User: The target is a Cro/Cl family transcriptional regulator.

Target sequence: MTPLQKVFSIVGGKSALAKHFGILPWAVAKWEKSKVPAERCPDIEALTNSQVTCEELRPDVNWAVLRKKRK

Starting binder: SRAERIKRALLRYVAEEIPTIFELLREGDSAEIVKDKIMVEIVRKAKERDGFKDVGKHEDVLDAVEEELIKIVTAAKAIVDAEKAANQ

This is the structural model for those sequences.
């Protein structure tokens, strides 16, 4: 199960996630074929109560550096 | 409009991050990773500093800002590449 599929499980599907962001479901489906947009990851992490993290969604991004800047 | 205020704030934060864009490119980050890191930071700042908690609902604004950011990172990369070529 990919991290994004775990998100779908938690929130109740692609359409539920799309409704949360106010976007079309096929935009969310495109993330499955490519990458979750990095700027969406913090909101997804919060939405899942940290059950799926930014680090899981986009391991290519150095989140430790970004988290330190927020201090 | 609210969408325009959000867009203006995001673009202002892009301008603030121009030195960071150059630093990351000079350190060897790809243009795509630089764009991703900057998008995360400007969205965070719009939410935290300006109170625009609804940024994520403005897909068209995010797309437009990302398009502009790609242009900026591409231009910065060309400058960095020219610097490296000139130093060889």
């Amino acid at each position: 199960m990919t991290p994004l599929q775990k998100v779908f499980s938690i929130v109740g599907g692609k359409s539920a996630l799309a409704k949360h962001f106010g976007i079309l479901p096929w935009a969310v489906a495109k993330w499955e074929k490519s990458k979750v947009p990095a700027e969406r990851c913090p909101d997804i992490e919060a939405l899942t109560n940290s059950q799926v993290t930014c680090e899981e969604l986009r391991p290519d991004v150095n989140w430790a550096v970004l988290r330190k800047k927020r201090k | 409009s609210r969408a325009e205020r959000i867009k203006r704030a995001l673009l202002r934060y892009v301008a603030e991050e121009i030195p960071t864009i150059f630093e990351l490119l000079r350190e060897g980050d790809s243009a795509e990773i630089v764009k991703d890191k900057i998008m995360v930071e400007i969205v965070r700042k719009a939410k935290e500093r300006d109170g625009f908690k609804d940024v994520g609902k403005h897909e068209d604004v995010l797309d437009a800002v990302e398009e502009e950011l790609i242009k900026i990172v591409t231009a910065a990369k060309a400058i960095v590449d020219a610097e490296k070529a000139a130093n060889q």

All structures and shifts in binding discussed here are computed predictions, not measurements.

The first variant changes the binder's aspartate 36 to glutamate and valine 43 to isoleucine, both in helix 2. Asp36 rests against target Ala38 and forms a salt bridge with Arg58, near Asp60, while Val43 touches target Glu39. What is the predicted verdict: tighter, looser, or the same binding?

Expert: Much looser, by prediction, so the starting design remains the current lead. No reliable bound arrangement emerges. Both side chains grow and may crowd a close fit, but neither can be blamed alone.

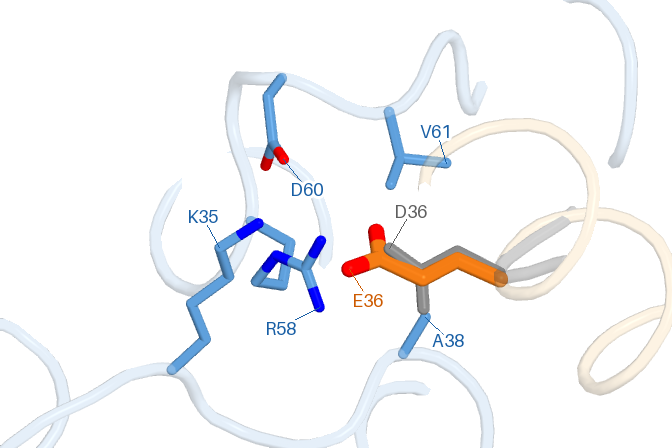
Aspartate 36 to glutamate is overlaid on the earlier pose, with the old side chain gray, the new one orange, and target residues including Ala38, Arg58 and Asp60 blue. In every panel, a dashed line is a polar contact in that particular model; the discussion ignores those that don't recur across predictions.

User: Next come aspartate 36 to arginine and lysine 57 to alanine. Asp36 pairs with target Arg58, and Lys57, in a binder loop, grazes target His20, Phe21 and Gly22. Is predicted affinity enhanced over the current lead?

Expert: No, it is predicted to be greatly diminished, and the binder's placement is uncertain. Arginine would put a positive charge beside target Arg58, plausibly turning attraction into repulsion, though the loop change may contribute.

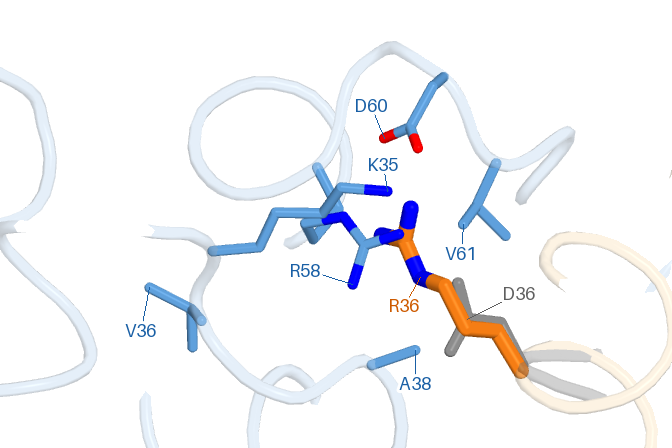
Aspartate 36 to arginine is overlaid on the earlier pose near target Lys35, Arg58 and Asp60.

User: Binder Met39 lies against target Glu39, and binder Lys57 brushes target His20 through Gly22. Is a variant with methionine 39 to tyrosine and lysine 57 to isoleucine expected to bind worse?

Expert: Yes, far worse in the prediction. With no dependable complex to inspect, it is only a guess that the rigid ring fits poorly where flexible methionine sits.

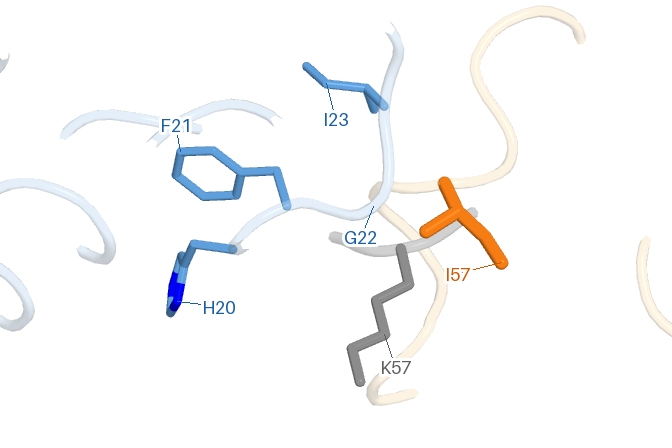
Lysine 57 to isoleucine appears with target His20, Phe21, Gly22 and Ile23.

User: Consider lysine 37 to arginine and glutamate 41 to isoleucine, in helix 2. Lys37 only skims target Val61, Asn62 and Leu66, and Glu41 leans on that leucine. Is modelled binding tighter, looser, or the same?

Expert: Tighter, as modelled, and this becomes the current lead. Arg37 settles against target Val65 and Leu66, and Ile41 also meets Leu66, whose backbone gains a hydrogen bond from binder Arg44. Better coverage of this hydrophobic patch probably helps, though the two changes cannot be separated.

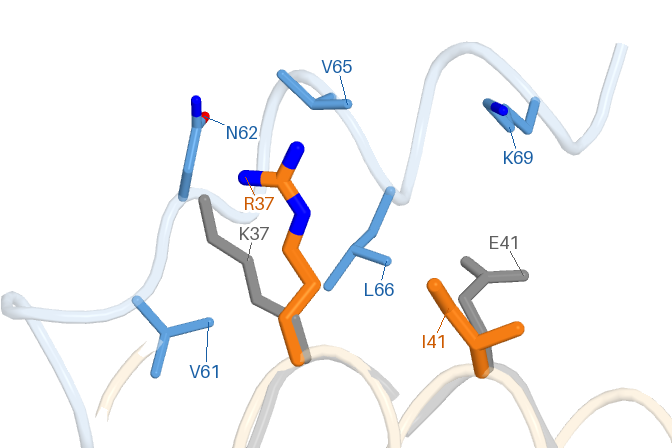
Lysine 37 to arginine and glutamate 41 to isoleucine are shown near target Val65 and Leu66.

User: On that lead, take aspartate 36 to histidine and lysine 47 to arginine. The old residues form salt bridges with target Arg58 and Asp43, respectively. Does the variant show enhanced computed affinity?

Expert: No, computed affinity falls sharply. The binder sits differently, with His36 against target Ile23 and Arg47 finding no lasting partner. The lost salt bridges may have helped hold helix 2 in register.

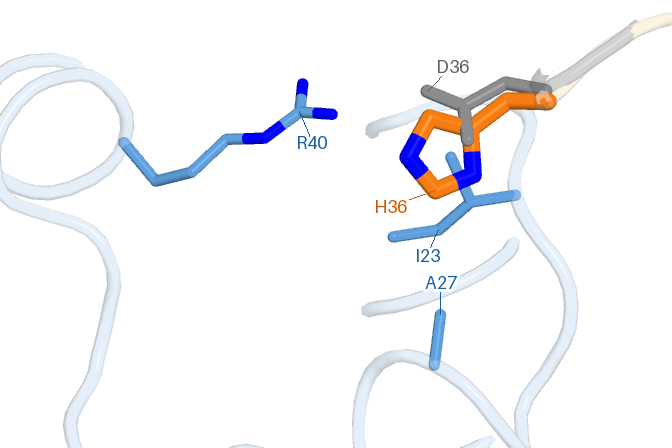
Aspartate 36 to histidine is shown near target Ile23, Ala27 and Arg40, with the old binder overlaid on the new pose.

User: Glu59, in the binder's helix 3, touches target Ile23. Is glutamate 59 to proline predicted to bind worse?

Expert: No, the prediction is about equal, and the change is not kept. Proline still touches target Ile23, suggesting that this contact needs no negative charge.

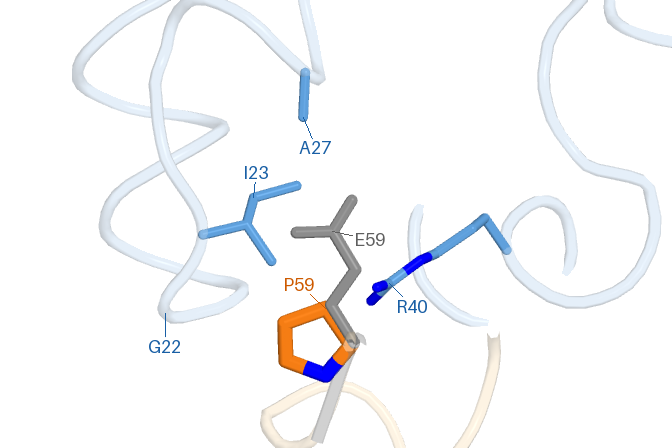
Glutamate 59 to proline appears beside target Gly22, Ile23, Ala27 and Arg40.

User: Binder Arg44, in helix 2, hydrogen bonds to the backbone of target Leu66. What is the predicted verdict on arginine 44 to isoleucine: tighter, looser, or the same?

Expert: Looser binding is predicted, so arginine stays. Ile44 makes no consistent contact with the target. Its short, nonpolar side chain cannot donate that hydrogen bond, which likely explains the loss.

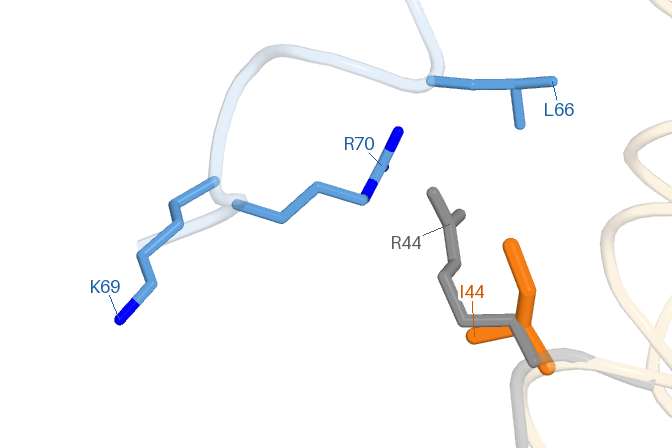
Arginine 44 to isoleucine is drawn with target Leu66, Lys69 and Arg70.

User: Now pair methionine 39 to arginine with arginine 44 to glutamine. Met39 contacts target Glu39, and Arg44 reaches the target's Leu66 backbone. Is expected affinity enhanced?

Expert: No, expected affinity is greatly diminished, and no convincing binding mode appears. A positive charge near target Glu39 sounds attractive, but lost methionine packing or the shorter reach at binder position 44 could outweigh it.

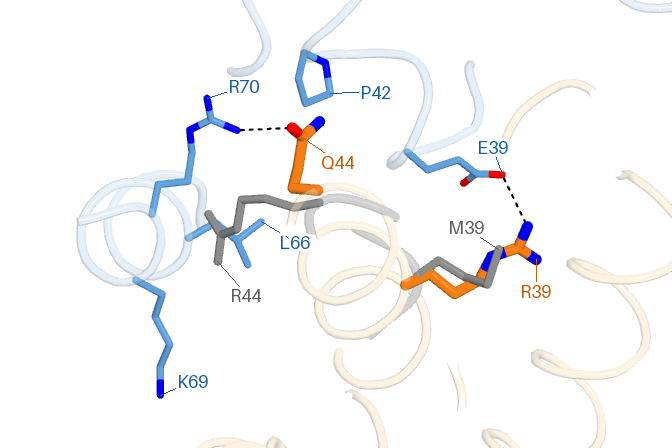
Methionine 39 to arginine and arginine 44 to glutamine appear near target Glu39, Pro42 and Leu66.

User: Binder Val40, in helix 2, nestles among target Ala38, Trp63 and Leu66, while binder Glu59 meets target Ile23. Are valine 40 to isoleucine and glutamate 59 to aspartate predicted to worsen binding?

Expert: No, predicted binding is about equal, and neither is carried forward. Ile40 keeps the same neighbors, and Asp59 retains target Ile23 while forming a salt bridge with target Arg40. Binder Arg37 loses touch with target Val65, however, so gains and losses may cancel.

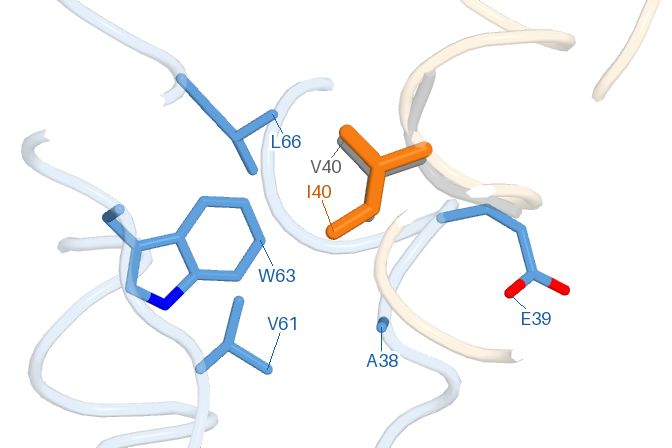
Valine 40 to isoleucine is shown among target Ala38, Trp63 and Leu66.

User: Take phenylalanine 22 to tyrosine in helix 1 and alanine 64 to lysine in helix 3. Neither old residue holds a contact with the target. Is computed binding tighter, looser, or the same?

Expert: About the same, as computed, so the current lead stands. The replacements do not engage the target either, presumably why they matter little.

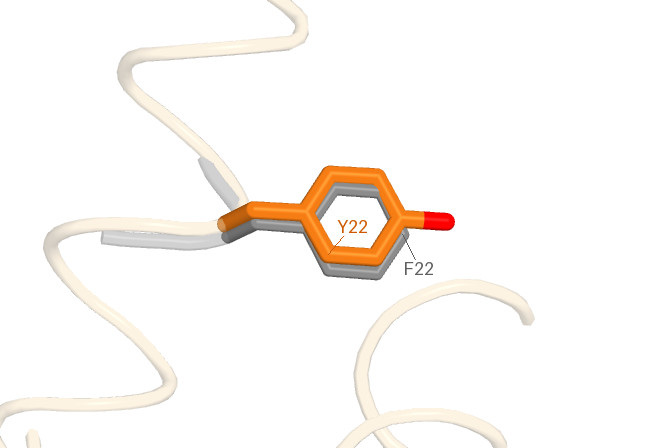
Phenylalanine 22 to tyrosine is shown, with no target residue near enough to draw.

User: Binder Arg37 lies across target Val65 and Leu66. Does arginine 37 to phenylalanine enhance predicted affinity over the current lead?

Expert: Yes, predicted affinity is enhanced, and Phe37 joins Ile41 in the current lead. The ring covers the same two target residues. Both are hydrophobic, so an uncharged, nonpolar partner probably suits them better.

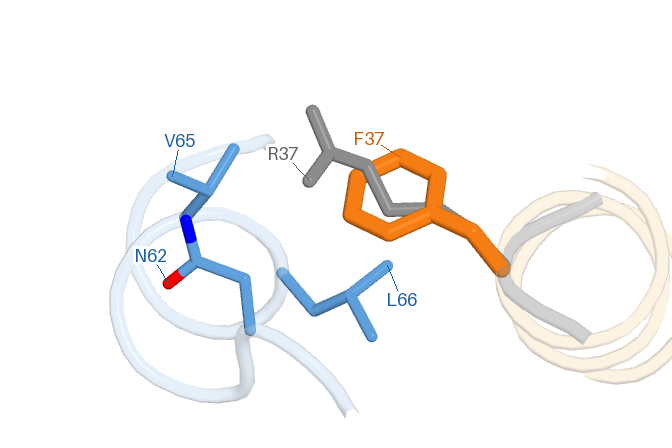
Arginine 37 to phenylalanine appears with target Asn62, Val65 and Leu66.

User: Next are arginine 44 to glutamine and lysine 57 to asparagine. Arg44 still bonds to the target's Leu66 backbone, and Lys57 grazes target His20 through Gly22. Is this variant expected to bind worse?

Expert: Yes, it is expected to bind far worse. Gln44 loses the hydrogen bond and rests on target Lys71, while Asn57 keeps the same faint contacts. That points toward binder position 44, without isolating it.

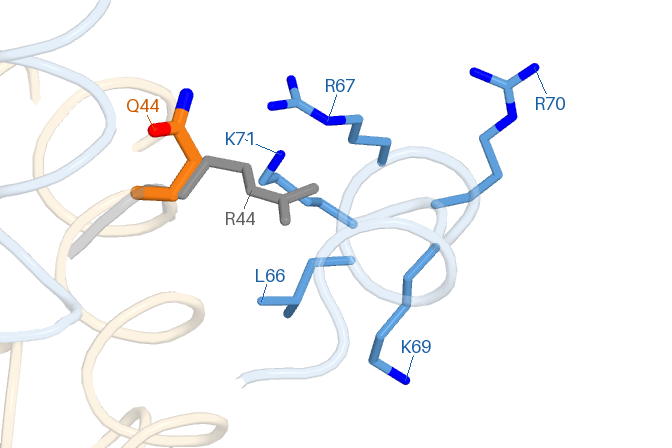
Arginine 44 to glutamine is drawn near target Leu66, Lys69 and Lys71.

User: Binder Val43 and Glu59 touch target Glu39 and Ile23, respectively. What is the modelled verdict on valine 43 to alanine with glutamate 59 to arginine: tighter, looser, or the same?

Expert: Much looser, as modelled. Ala43 hardly reaches target Glu39, and Arg59 leaves target Ile23 to skim Ala27 and Arg40. Lost packing and repulsion between the arginines are plausible causes. New contacts from binder Arg44 and Glu48 to target Lys71, and from binder Lys57 to target Phe21, do not compensate.

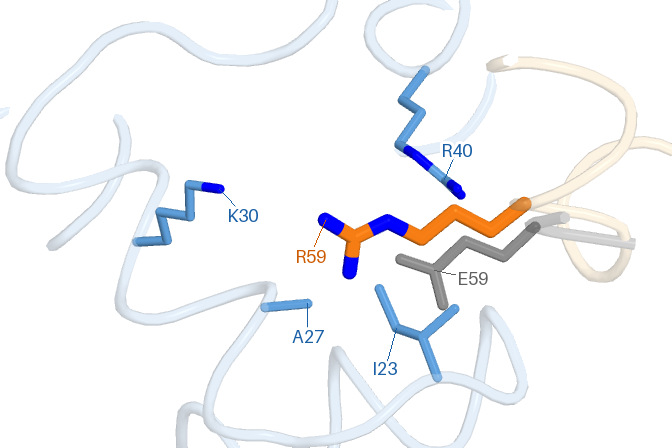
Glutamate 59 to arginine appears with target Ile23, Ala27, Lys30 and Arg40.

User: Consider aspartate 36 to valine and arginine 49 to aspartate, both in helix 2. Asp36 now bridges to target Lys35 and Arg58 and touches Ala38, while Arg49 just brushes target Lys71. Is computed affinity enhanced?

Expert: No, computed affinity drops steeply. Val36 contacts target Val61, Asp49 has no stable partner, and binder Glu32 loses its salt bridge to target Lys35. Valine cannot replace aspartate's charge pairing, which seems the likelier cause.

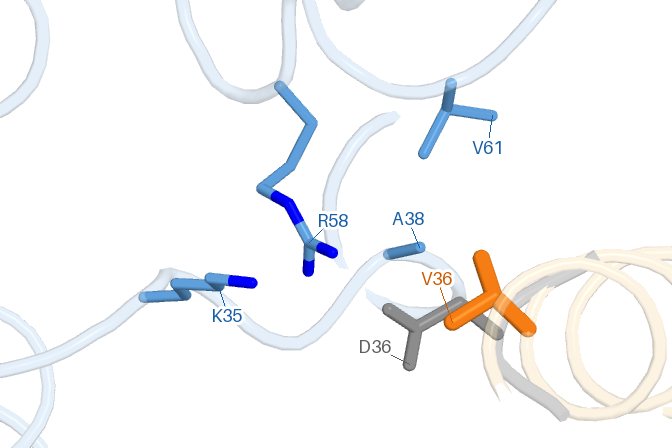
Aspartate 36 to valine is shown with target Lys35, Ala38, Arg58 and Val61.

User: In helix 2, binder Ala31 has no regular target contact, and binder Phe37 covers target Val65 and Leu66. Are alanine 31 to glutamate and phenylalanine 37 to methionine predicted to make binding worse?

Expert: No, predicted binding is far better, and both enter the current lead. Met37 keeps target Val65 and Leu66 and adds Asn62, perhaps because a flexible chain follows the surface more closely. Glu31 finds no steady partner, and binder Asp36 loses its bridge to target Lys35. The contacts do not fully explain so large a gain, and neither change earns sole credit.

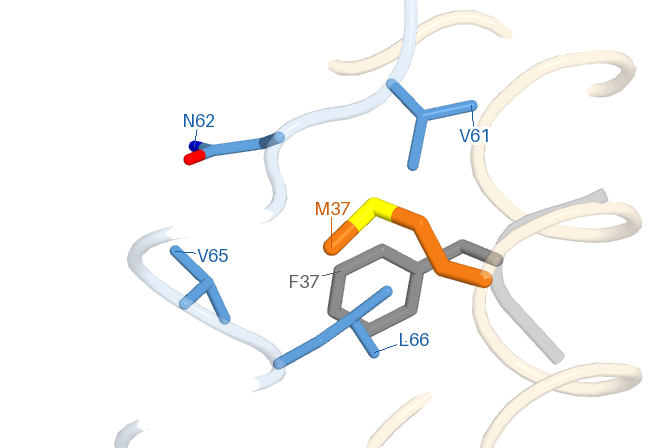
Phenylalanine 37 to methionine appears beside target Val61, Asn62, Val65 and Leu66.

User: Take methionine 37 to lysine and arginine 44 to glutamine. Met37 spans target Asn62, Val65 and Leu66, while Arg44 now only grazes target Leu66 and Lys69. Is predicted binding tighter, looser, or the same?

Expert: Much looser, by prediction, so neither is kept. Lys37 retains only target Leu66, and Gln44 faintly touches target Pro42. Poorer coverage of the hydrophobic patch probably hurts, and losing the arginine may add to it.

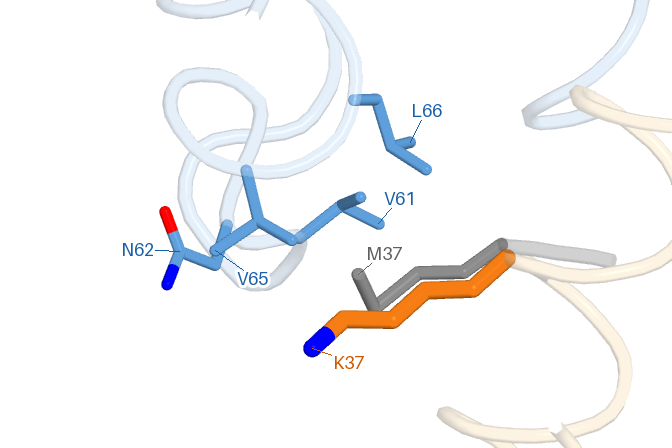
Methionine 37 to lysine is drawn with target Val61, Asn62, Val65 and Leu66.

User: Which design comes out best overall, and what does this target want from a binder?

Expert: The best carries alanine 31 to glutamate, lysine 37 to methionine and glutamate 41 to isoleucine. It is predicted to bind far better than the start, with a confidently modelled interface.

Its sequence is: SRAERIKRALLRYVAEEIPTIFELLREGDSEEIVKDMIMVIIVRKAKERDGFKDVGKHEDVLDAVEEELIKIVTAAKAIVDAEKAANQ

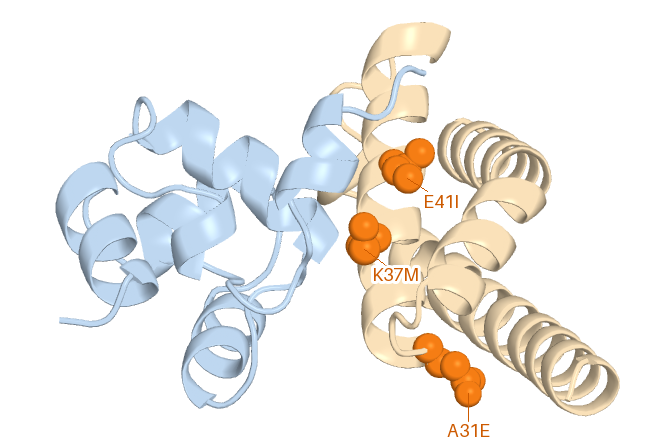
The final complex shows the target in pale blue and the binder in pale orange, with side chains that differ from the start as orange spheres.

The predictions favor an interface carried by the binder's helix 2, with nonpolar side chains at its center. Binder Met37, Val40 and Ile41 surround target Leu66, with Val40 also reaching target Ala38 and Trp63. Binder Met39 and Val43 lie against target Glu39.

Around these, the predictions favor complementary charges: binder Asp36 with target Arg58, and likewise Glu32 with Lys35, Lys47 with Asp43, and Glu23 with Lys69. The binder's Gly56 backbone adds a hydrogen bond to target Arg40.

They argue against replacing the short, acidic Asp36, since every variant that does so fares far worse, although each carries a second change. Binder Arg44 also seems worth keeping despite its faint final contacts. Other things to avoid in the binder are a positive charge at 37 and, more tentatively, tyrosine or arginine at 39, resizing Val43, and arginine at 59, a position that tolerates both proline and aspartate.